# Fitting a small binder to Caulobacter cellulose synthase

How can a small protein cover a surface where greasy side chains lie among charged and polar groups? Burying the first is favorable, while taking water away from the others has a cost. A 66-residue minibinder faces this problem on Caulobacter cellulose synthase, of which the sequence below may be a single domain.

Target sequence: MSASEFDPRSKDLGYLRRRRVSGQWAPFLAALADELAAVADKGAVKRFLCATGERMARRHALPKLETLDELEVRLNEILDAMDWGWVQLAVAEDHILITHGACPNVLEDDDKRAWPPLMAELLAGAYGAWLAAQGSPGGVTTCRDPLASPLVFEHRV

Starting binder: MSPAVRMLRREYLEARRKRGIMMLIMALAKIHKYMRTHDVSPEDRRLLETFARKIERLLRRLPVSD

Backbone model:
């Protein structure tokens, strides 16, 4: 219930969240991030990450739902199960606003902010696929600022 | 009620009947686009704003059994 605030308990929660990155997988993910950063064709990297997010969403497919509140609850169940943070959905005049907080960073020292843009592109693919399944196959999901916290996406139909 | 508003009302009613998230979003988007791009009488604006509010409430409603 309580939002994360600047107090000792919030600091402990942040620390524990960072420690959830598996030591078994963290070296692989760091090497993968380095390799993706070295690829000259940045469009190919974005397409790869978007496609990866789409496949992740299909592995966690949802039935047709009736409300954004129901979709939000189901997406949060998925994200919580994988420790990928939380999501809030809101309706704007001509798009769905997607706010994703507590997004993990698997890199131990990420002074260059290399991880967040990769995650943002993957999440845009995932949210695009989840919403397409709800009846928006031609919809477009984009991230406003991949370095922001929380991440904010717009899905336009 | 103008013919255009009558059409938007029918789209809202169909989206409500079919209970589709994306149908409701599309109906809402059409209502807002119409209000942005046309001079709308005070009466028609009140009707469109009412439909928009109803759509927004339907989008936020959770199923009975959570």
């Amino acid at each position: 219930m309580s939002a994360s605030e600047f107090d000792p308990r919030s600091k402990d929660l942040g620390y524990l969240r960072r420690r959830r990155v598996s030591g078994q997988w963290a070296p692989f993910l760091a090497a993968l991030a380095d390799e993706l950063a070295a690829v000259a064709d940045k469009g190919a990297v974005k397409r790869f990450l978007c496609a990866t997010g789409e496949r992740m969403a299909r592995r966690h497919a949802l039935p047709k739902l009736e409300t954004l509140d129901e979709l939000e609850v189901r997406l949060n169940e998925i994200l919580d199960a994988m420790d990928w943070g939380w999501v809030q959905l809101a309706v704007a005049e001509d798009h769905i606003l997607i706010t994703h907080g507590a997004c993990p960073n698997v890199l131990e020292d990420d002074d260059k902010r290399a991880w967040p843009p990769l995650m943002a592109e993957l999440l845009a693919g995932a949210y695009g696929a989840w919403l397409a399944a709800q009846g928006s196959p031609g919809g477009v999901t984009t991230c406003r600022d991949p370095l922001a916290s929380p991440l904010v996406f717009e899905h336009r139909v | 009620m103008s013919p255009a508003v009558r059409m938007l009302r029918r789209e809202y009613l169909e989206a409500r009947r079919k209970r589709g998230i994306m149908m409701l979003i599309m109906a809402l988007a059409k209502i807002h686009k119409y209000m942005r791009t046309h001079d709308v009488s005070p009466e028609d604006r009140r009707l469109l704003e009412t439909f928009a509010r109803k759509i927004e409430r339907l989008l936020r409603r959770l199923p009975v059994s959570d």

All structures and binding effects here are computed predictions, with no experimental measurements behind them. Each design is made from the best design so far and compared with it.

## 1. I21M

If we introduce I21M, should we expect the binder to improve?

Yes, improvement is expected, and the swap is kept. In the binder's second helix, isoleucine rests against target L65, E66, T67 and L68. Methionine gives up L65 but reaches target Q134, suggesting that a longer, unbranched side chain spans this patch better.

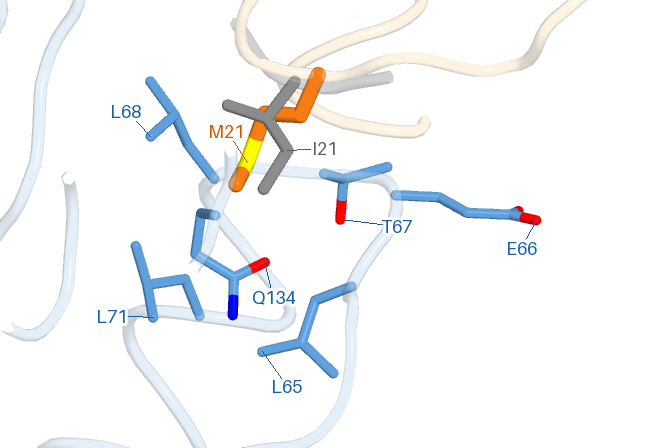
I21M near target L65 to L68 and Q134, with the old side chain gray, the new one orange and target residues blue. Dashes in these pictures mark polar contacts in a single prediction; a bond that most other predictions lack is treated as absent in the text.

## 2. M21Y/M22S

Is it true that M21Y/M22S binds about as well as the best design so far?

No, predicted binding is far worse, and the pair is dropped. Binder M21 covers target E66 to L68 and Q134, while binder M22 meets target I96 and Q134 to S136. The variant cannot be placed reliably. Serine may remove needed nonpolar surface, or tyrosine may fit poorly.

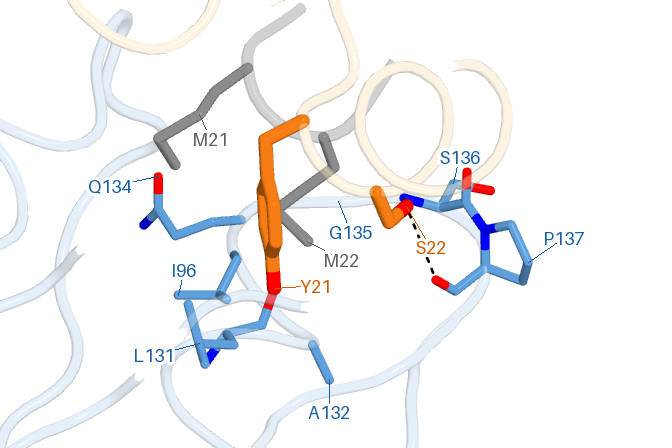
M21Y/M22S near target I96, L131 and Q134 to P137.

## 3. R19N

Does binding survive R19N intact?

No, it is predicted to weaken sharply, so arginine stays. Binder R19 lies in a loop against target E66, and with asparagine no dependable complex emerges. A long, positive side chain plausibly suits this acidic neighbor, although that contact alone hardly explains so large a loss.

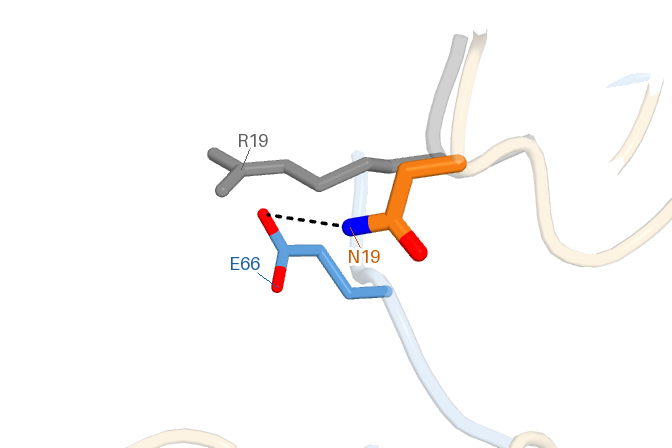
R19N beside target E66.

## 4. A29F

Could A29F boost affinity for the target?

Yes, computed binding improves, and F29 carries forward. Alanine in the binder's second helix only grazes target E93 and D94, whereas phenylalanine spreads over V91, E93, D94, H95 and V157. Nearby contacts shift too, with binder H32 gaining a hydrogen bond to the target's E93 backbone. The ring probably fills space that alanine leaves empty.

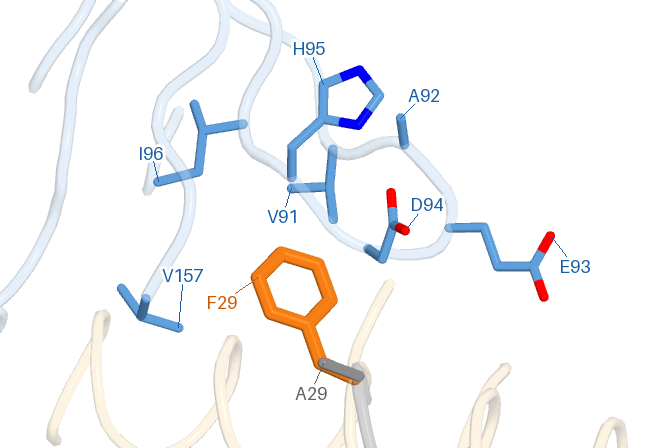
A29F near target V91 to I96 and V157.

## 5. F29P/L58V

Does F29P/L58V leave binding intact?

No, it severely impairs predicted binding, and neither swap is kept. Binder F29 has broad contact around target E93 to H95, while L58, in the binder's third helix, just brushes target T67. The variant has no trustworthy bound position. Proline removes the ring and tends to break helices, making it the likelier cause, though valine may contribute.

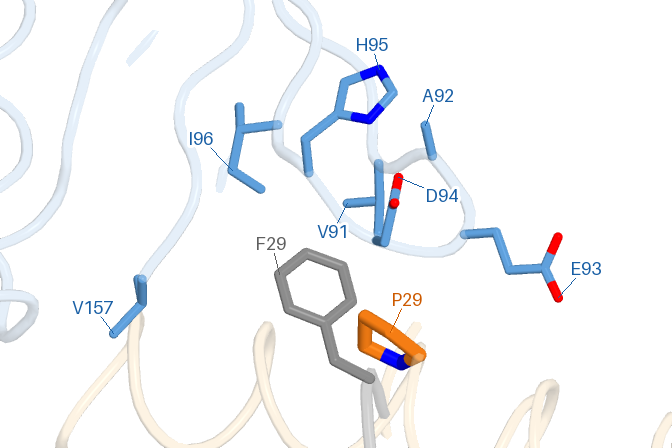
F29P near target V91 to I96 and V157.

## 6. R60K

Before R60K goes on an order sheet, does it hurt binding?

No, it is predicted to be essentially neutral, and R60 stays. From the binder's third helix, either side chain forms a salt bridge with target D69. Lysine loses the hydrogen bond to the target's L89 backbone, which suggests that this bond matters little while the charge pair remains.

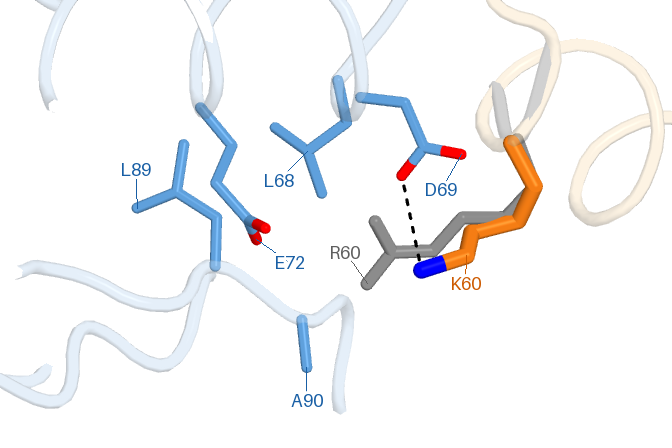
R60K near target D69, E72 and L89.

## 7. I25M/M26L

Should we expect I25M/M26L to improve the binder?

No, expect a steep decline, so both swaps are discarded. In the binder's second helix, position 25 keeps target I96 but trades V91 for L68, and position 26 touches target V157 either way. These modest changes do not explain the size of the loss, and neither swap can be singled out.

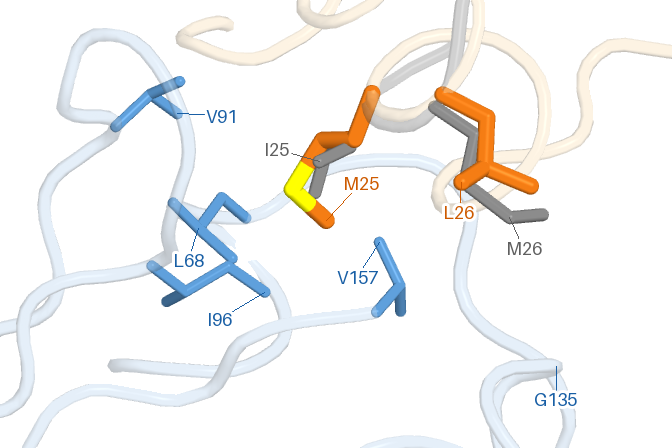
I25M/M26L near target L68, V91, I96 and V157.

## 8. L28Y

True or false: does L28Y bind about as well as the best design so far?

False; its modelled binding is better, and Y28 is kept. Leucine in the binder's second helix scarcely reaches target V91, while tyrosine lies against both V91 and A92. The larger ring seems to cover this strand end well, even though binder I25 and F29 lose target V91 and binder H32 loses its hydrogen bond.

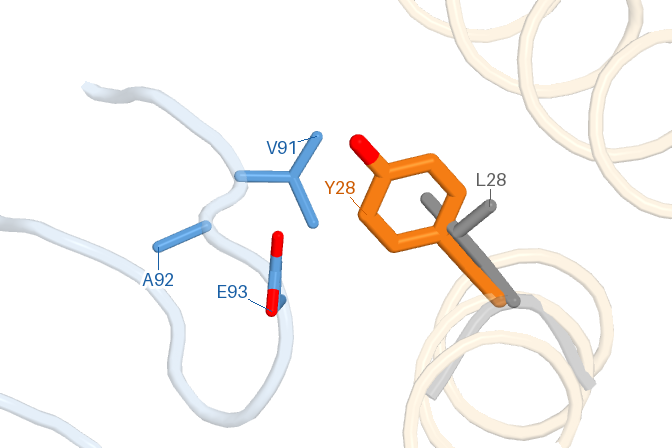
L28Y near target V91, A92 and E93.

## 9. F29V

Does binding come through F29V intact?

No, predicted binding weakens, and F29 remains. Valine on the binder's second helix retains target D94 and V157 but loses E93 and H95. It is probably too short to cover this target loop, and its branched shape is also less favorable in a helix.

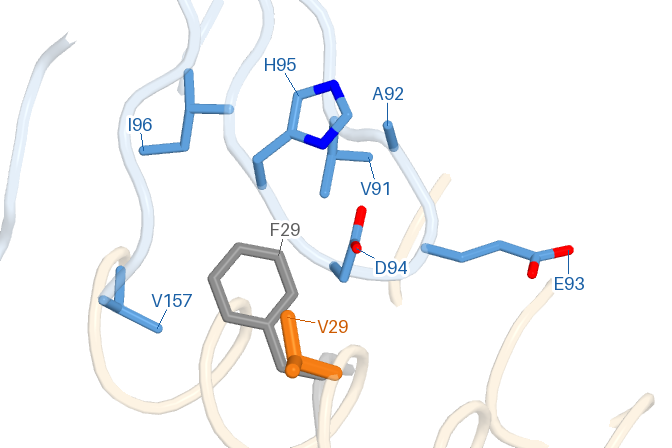
F29V near target E93, D94, H95 and V157.

## 10. M22W/L62I

Could M22W/L62I strengthen the binder's hold?

Yes, a gain is predicted, and both swaps carry forward. In the binder's second helix, tryptophan keeps methionine's contacts with target I96, L131 and Q134 to S136, and adds P137, H155 and V157. Binder loop position 62, previously without a lasting partner, now meets target D69. The broad ring is a plausible source of the gain, but it is not tested alone.

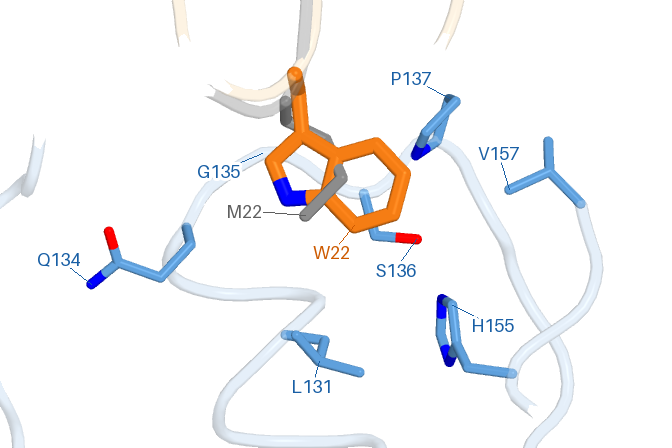
M22W near target L131, Q134 to P137, H155 and V157.

## 11. G20D/R61G

Does G20D/R61G leave binding intact?

Yes, and computed binding improves, so both loop swaps are kept. Binder G20 has no stable partner, whereas aspartate forms a salt bridge with target K64. Binder R61 makes a backbone hydrogen bond to target T67, which glycine only skims, and binder I62 and P63 lose their target contacts. The new charge pair or a more flexible loop could be responsible.

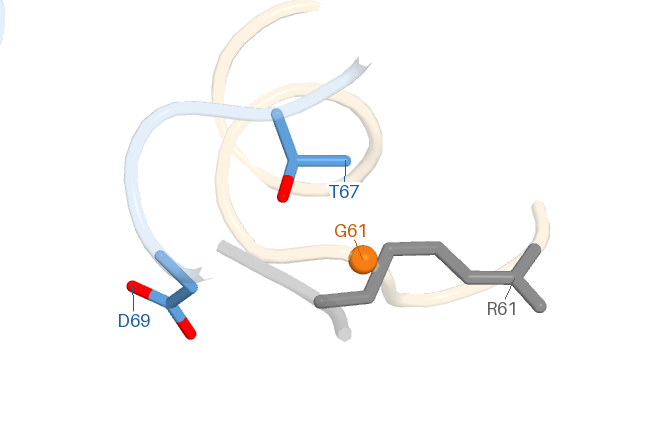
R61G near target T67 and D69.

## 12. D20E/Y28L

Before we order D20E/Y28L, should we expect it to hurt binding?

Yes, predicted binding suffers, and the pair is set aside. Glutamate in the binder's loop loses the salt bridge to target K64. Leucine in the second helix keeps target V91 but lets go of A92. The decline fits tyrosine's advantage in design 8, though this pair alone cannot separate the two effects.

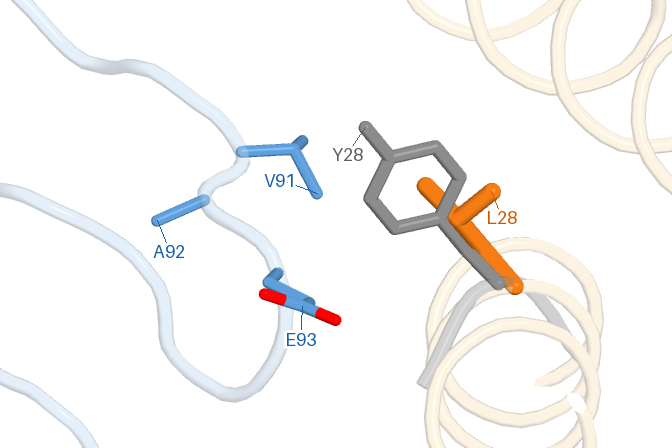
Y28L near target V91, A92 and E93.

## 13. L59Y

If we introduce L59Y, should the binder improve?

No, a decline is expected, and L59 stays. This leucine in the binder's third helix nestles against target L68 and V91, while its backbone hydrogen-bonds to those of target L68 and D69. Tyrosine keeps the packing but loses the D69 bond. Its bulk may shift the binder, since binder R19 and Y28 also lose target E66 and A92, respectively.

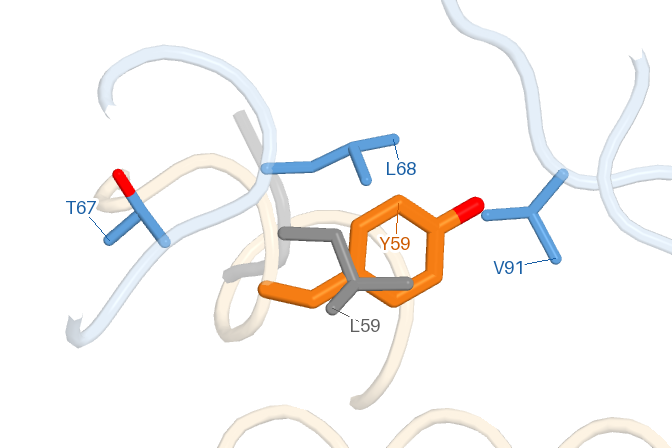
L59Y near target T67, L68 and V91.

## 14. H32K

Is it true that H32K and the best design so far bind about equally?

Yes, they are predicted to be about equal, and H32 is retained. Both side chains reach from the binder's second helix to target E93, while binder Y28 loses target A92 in the variant. Lysine forms no salt bridge here, which may be why its charge brings no gain.

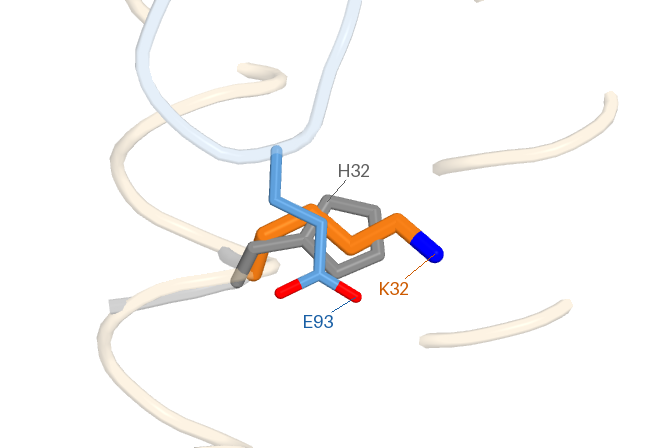
H32K beside target E93.

## 15. R36K

Does binding survive R36K intact?

Yes, modelled binding is intact, though with no gain R36 stays. Arginine in the binder's second helix forms a salt bridge with target E93, which lysine hardly reaches. The bridge apparently adds little, perhaps because water competes for both charges.

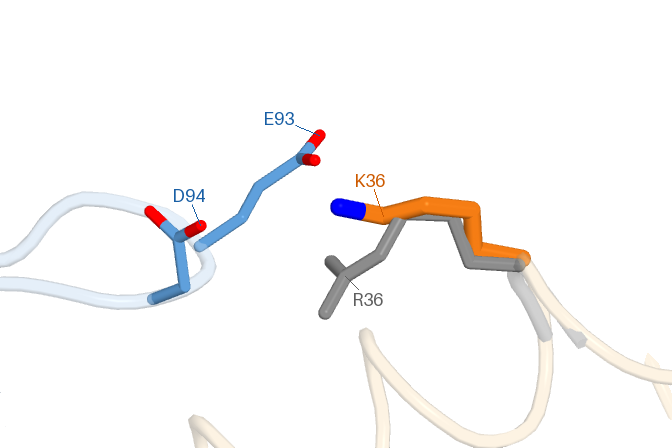
R36K near target E93 and D94.

## 16. D20E

Could D20E alone boost affinity?

No, predicted binding stays level, and D20 remains. The binder's loop loses its salt bridge to target K64, and glutamate finds no lasting replacement. The bridge therefore looks dispensable, which points to Y28L as the cause of the decline in design 12 and leaves the gain in design 11 unresolved.

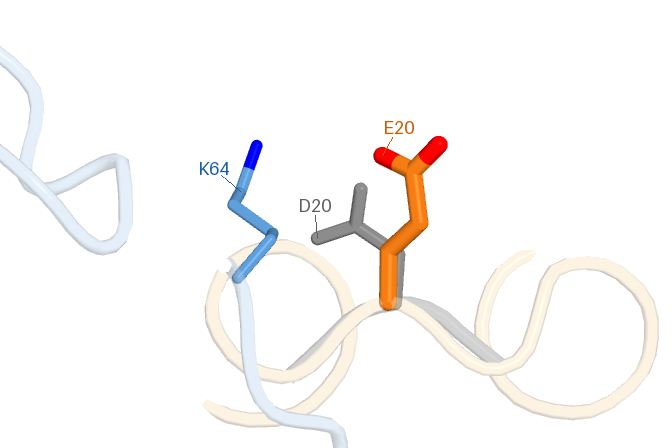
D20E beside target K64.

## 17. M21Y/Y28M

Does M21Y/Y28M leave binding intact?

No, it impairs computed binding, and neither second-helix swap is kept. Binder Y21 retains methionine's partners and adds target L65 and a hydrogen bond to Q134. Binder M28 holds target V91 but loses A92, while binder R19 and L59 lose their packing against target E66 and L68, respectively. Crowding at position 21 or the missing ring at 28 may outweigh the added contacts.

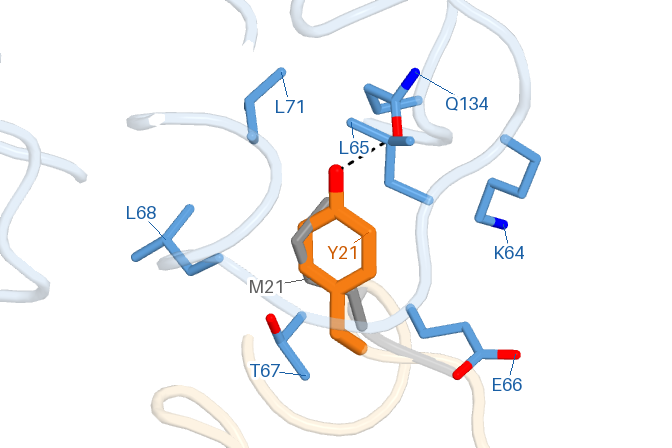
M21Y near target L65 to L68 and Q134.

## What does this target want from a binder?

Design 11 is the best overall, with predicted binding far better than the start. It carries G20D/I21M/M22W/L28Y/A29F/R61G/L62I.

Final binder: MSPAVRMLRREYLEARRKRDMWMLIMAYFKIHKYMRTHDVSPEDRRLLETFARKIERLLRGIPVSD

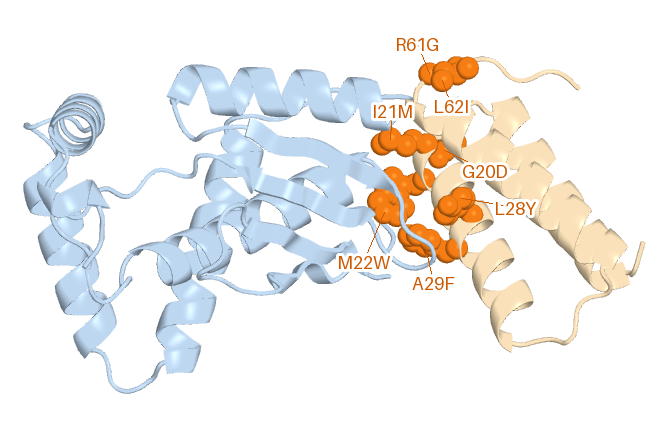
The final complex, with the target pale blue, the binder pale orange and side chains that differ from the start as orange spheres.

The predictions favor large, mostly nonpolar side chains along the binder's second helix. Single swaps support flexible M21 between target L68 and Q134, aromatic Y28 over target V91 and A92, and aromatic F29 along target E93 to I96. Binder W22 makes broad contact around target Q134 to P137, though its support comes from a paired swap. Binder I25 and M26, against target I96 and V157, are best left as they are.

Around that helix, the predictions favor binder R19 beside target E66 and leucine at binder position 59, where the two backbones pair. Arginine and lysine serve about equally at binder position 60, opposite target D69. Binder positions 32 and 36 tolerate lysine, and position 20 accepts either acid.

The predictions argue against shortening binder R19, shrinking the rings at 28 or 29, or putting tyrosine at 59. Serine at 22 and proline at 29 also look risky, although each appears only alongside another swap.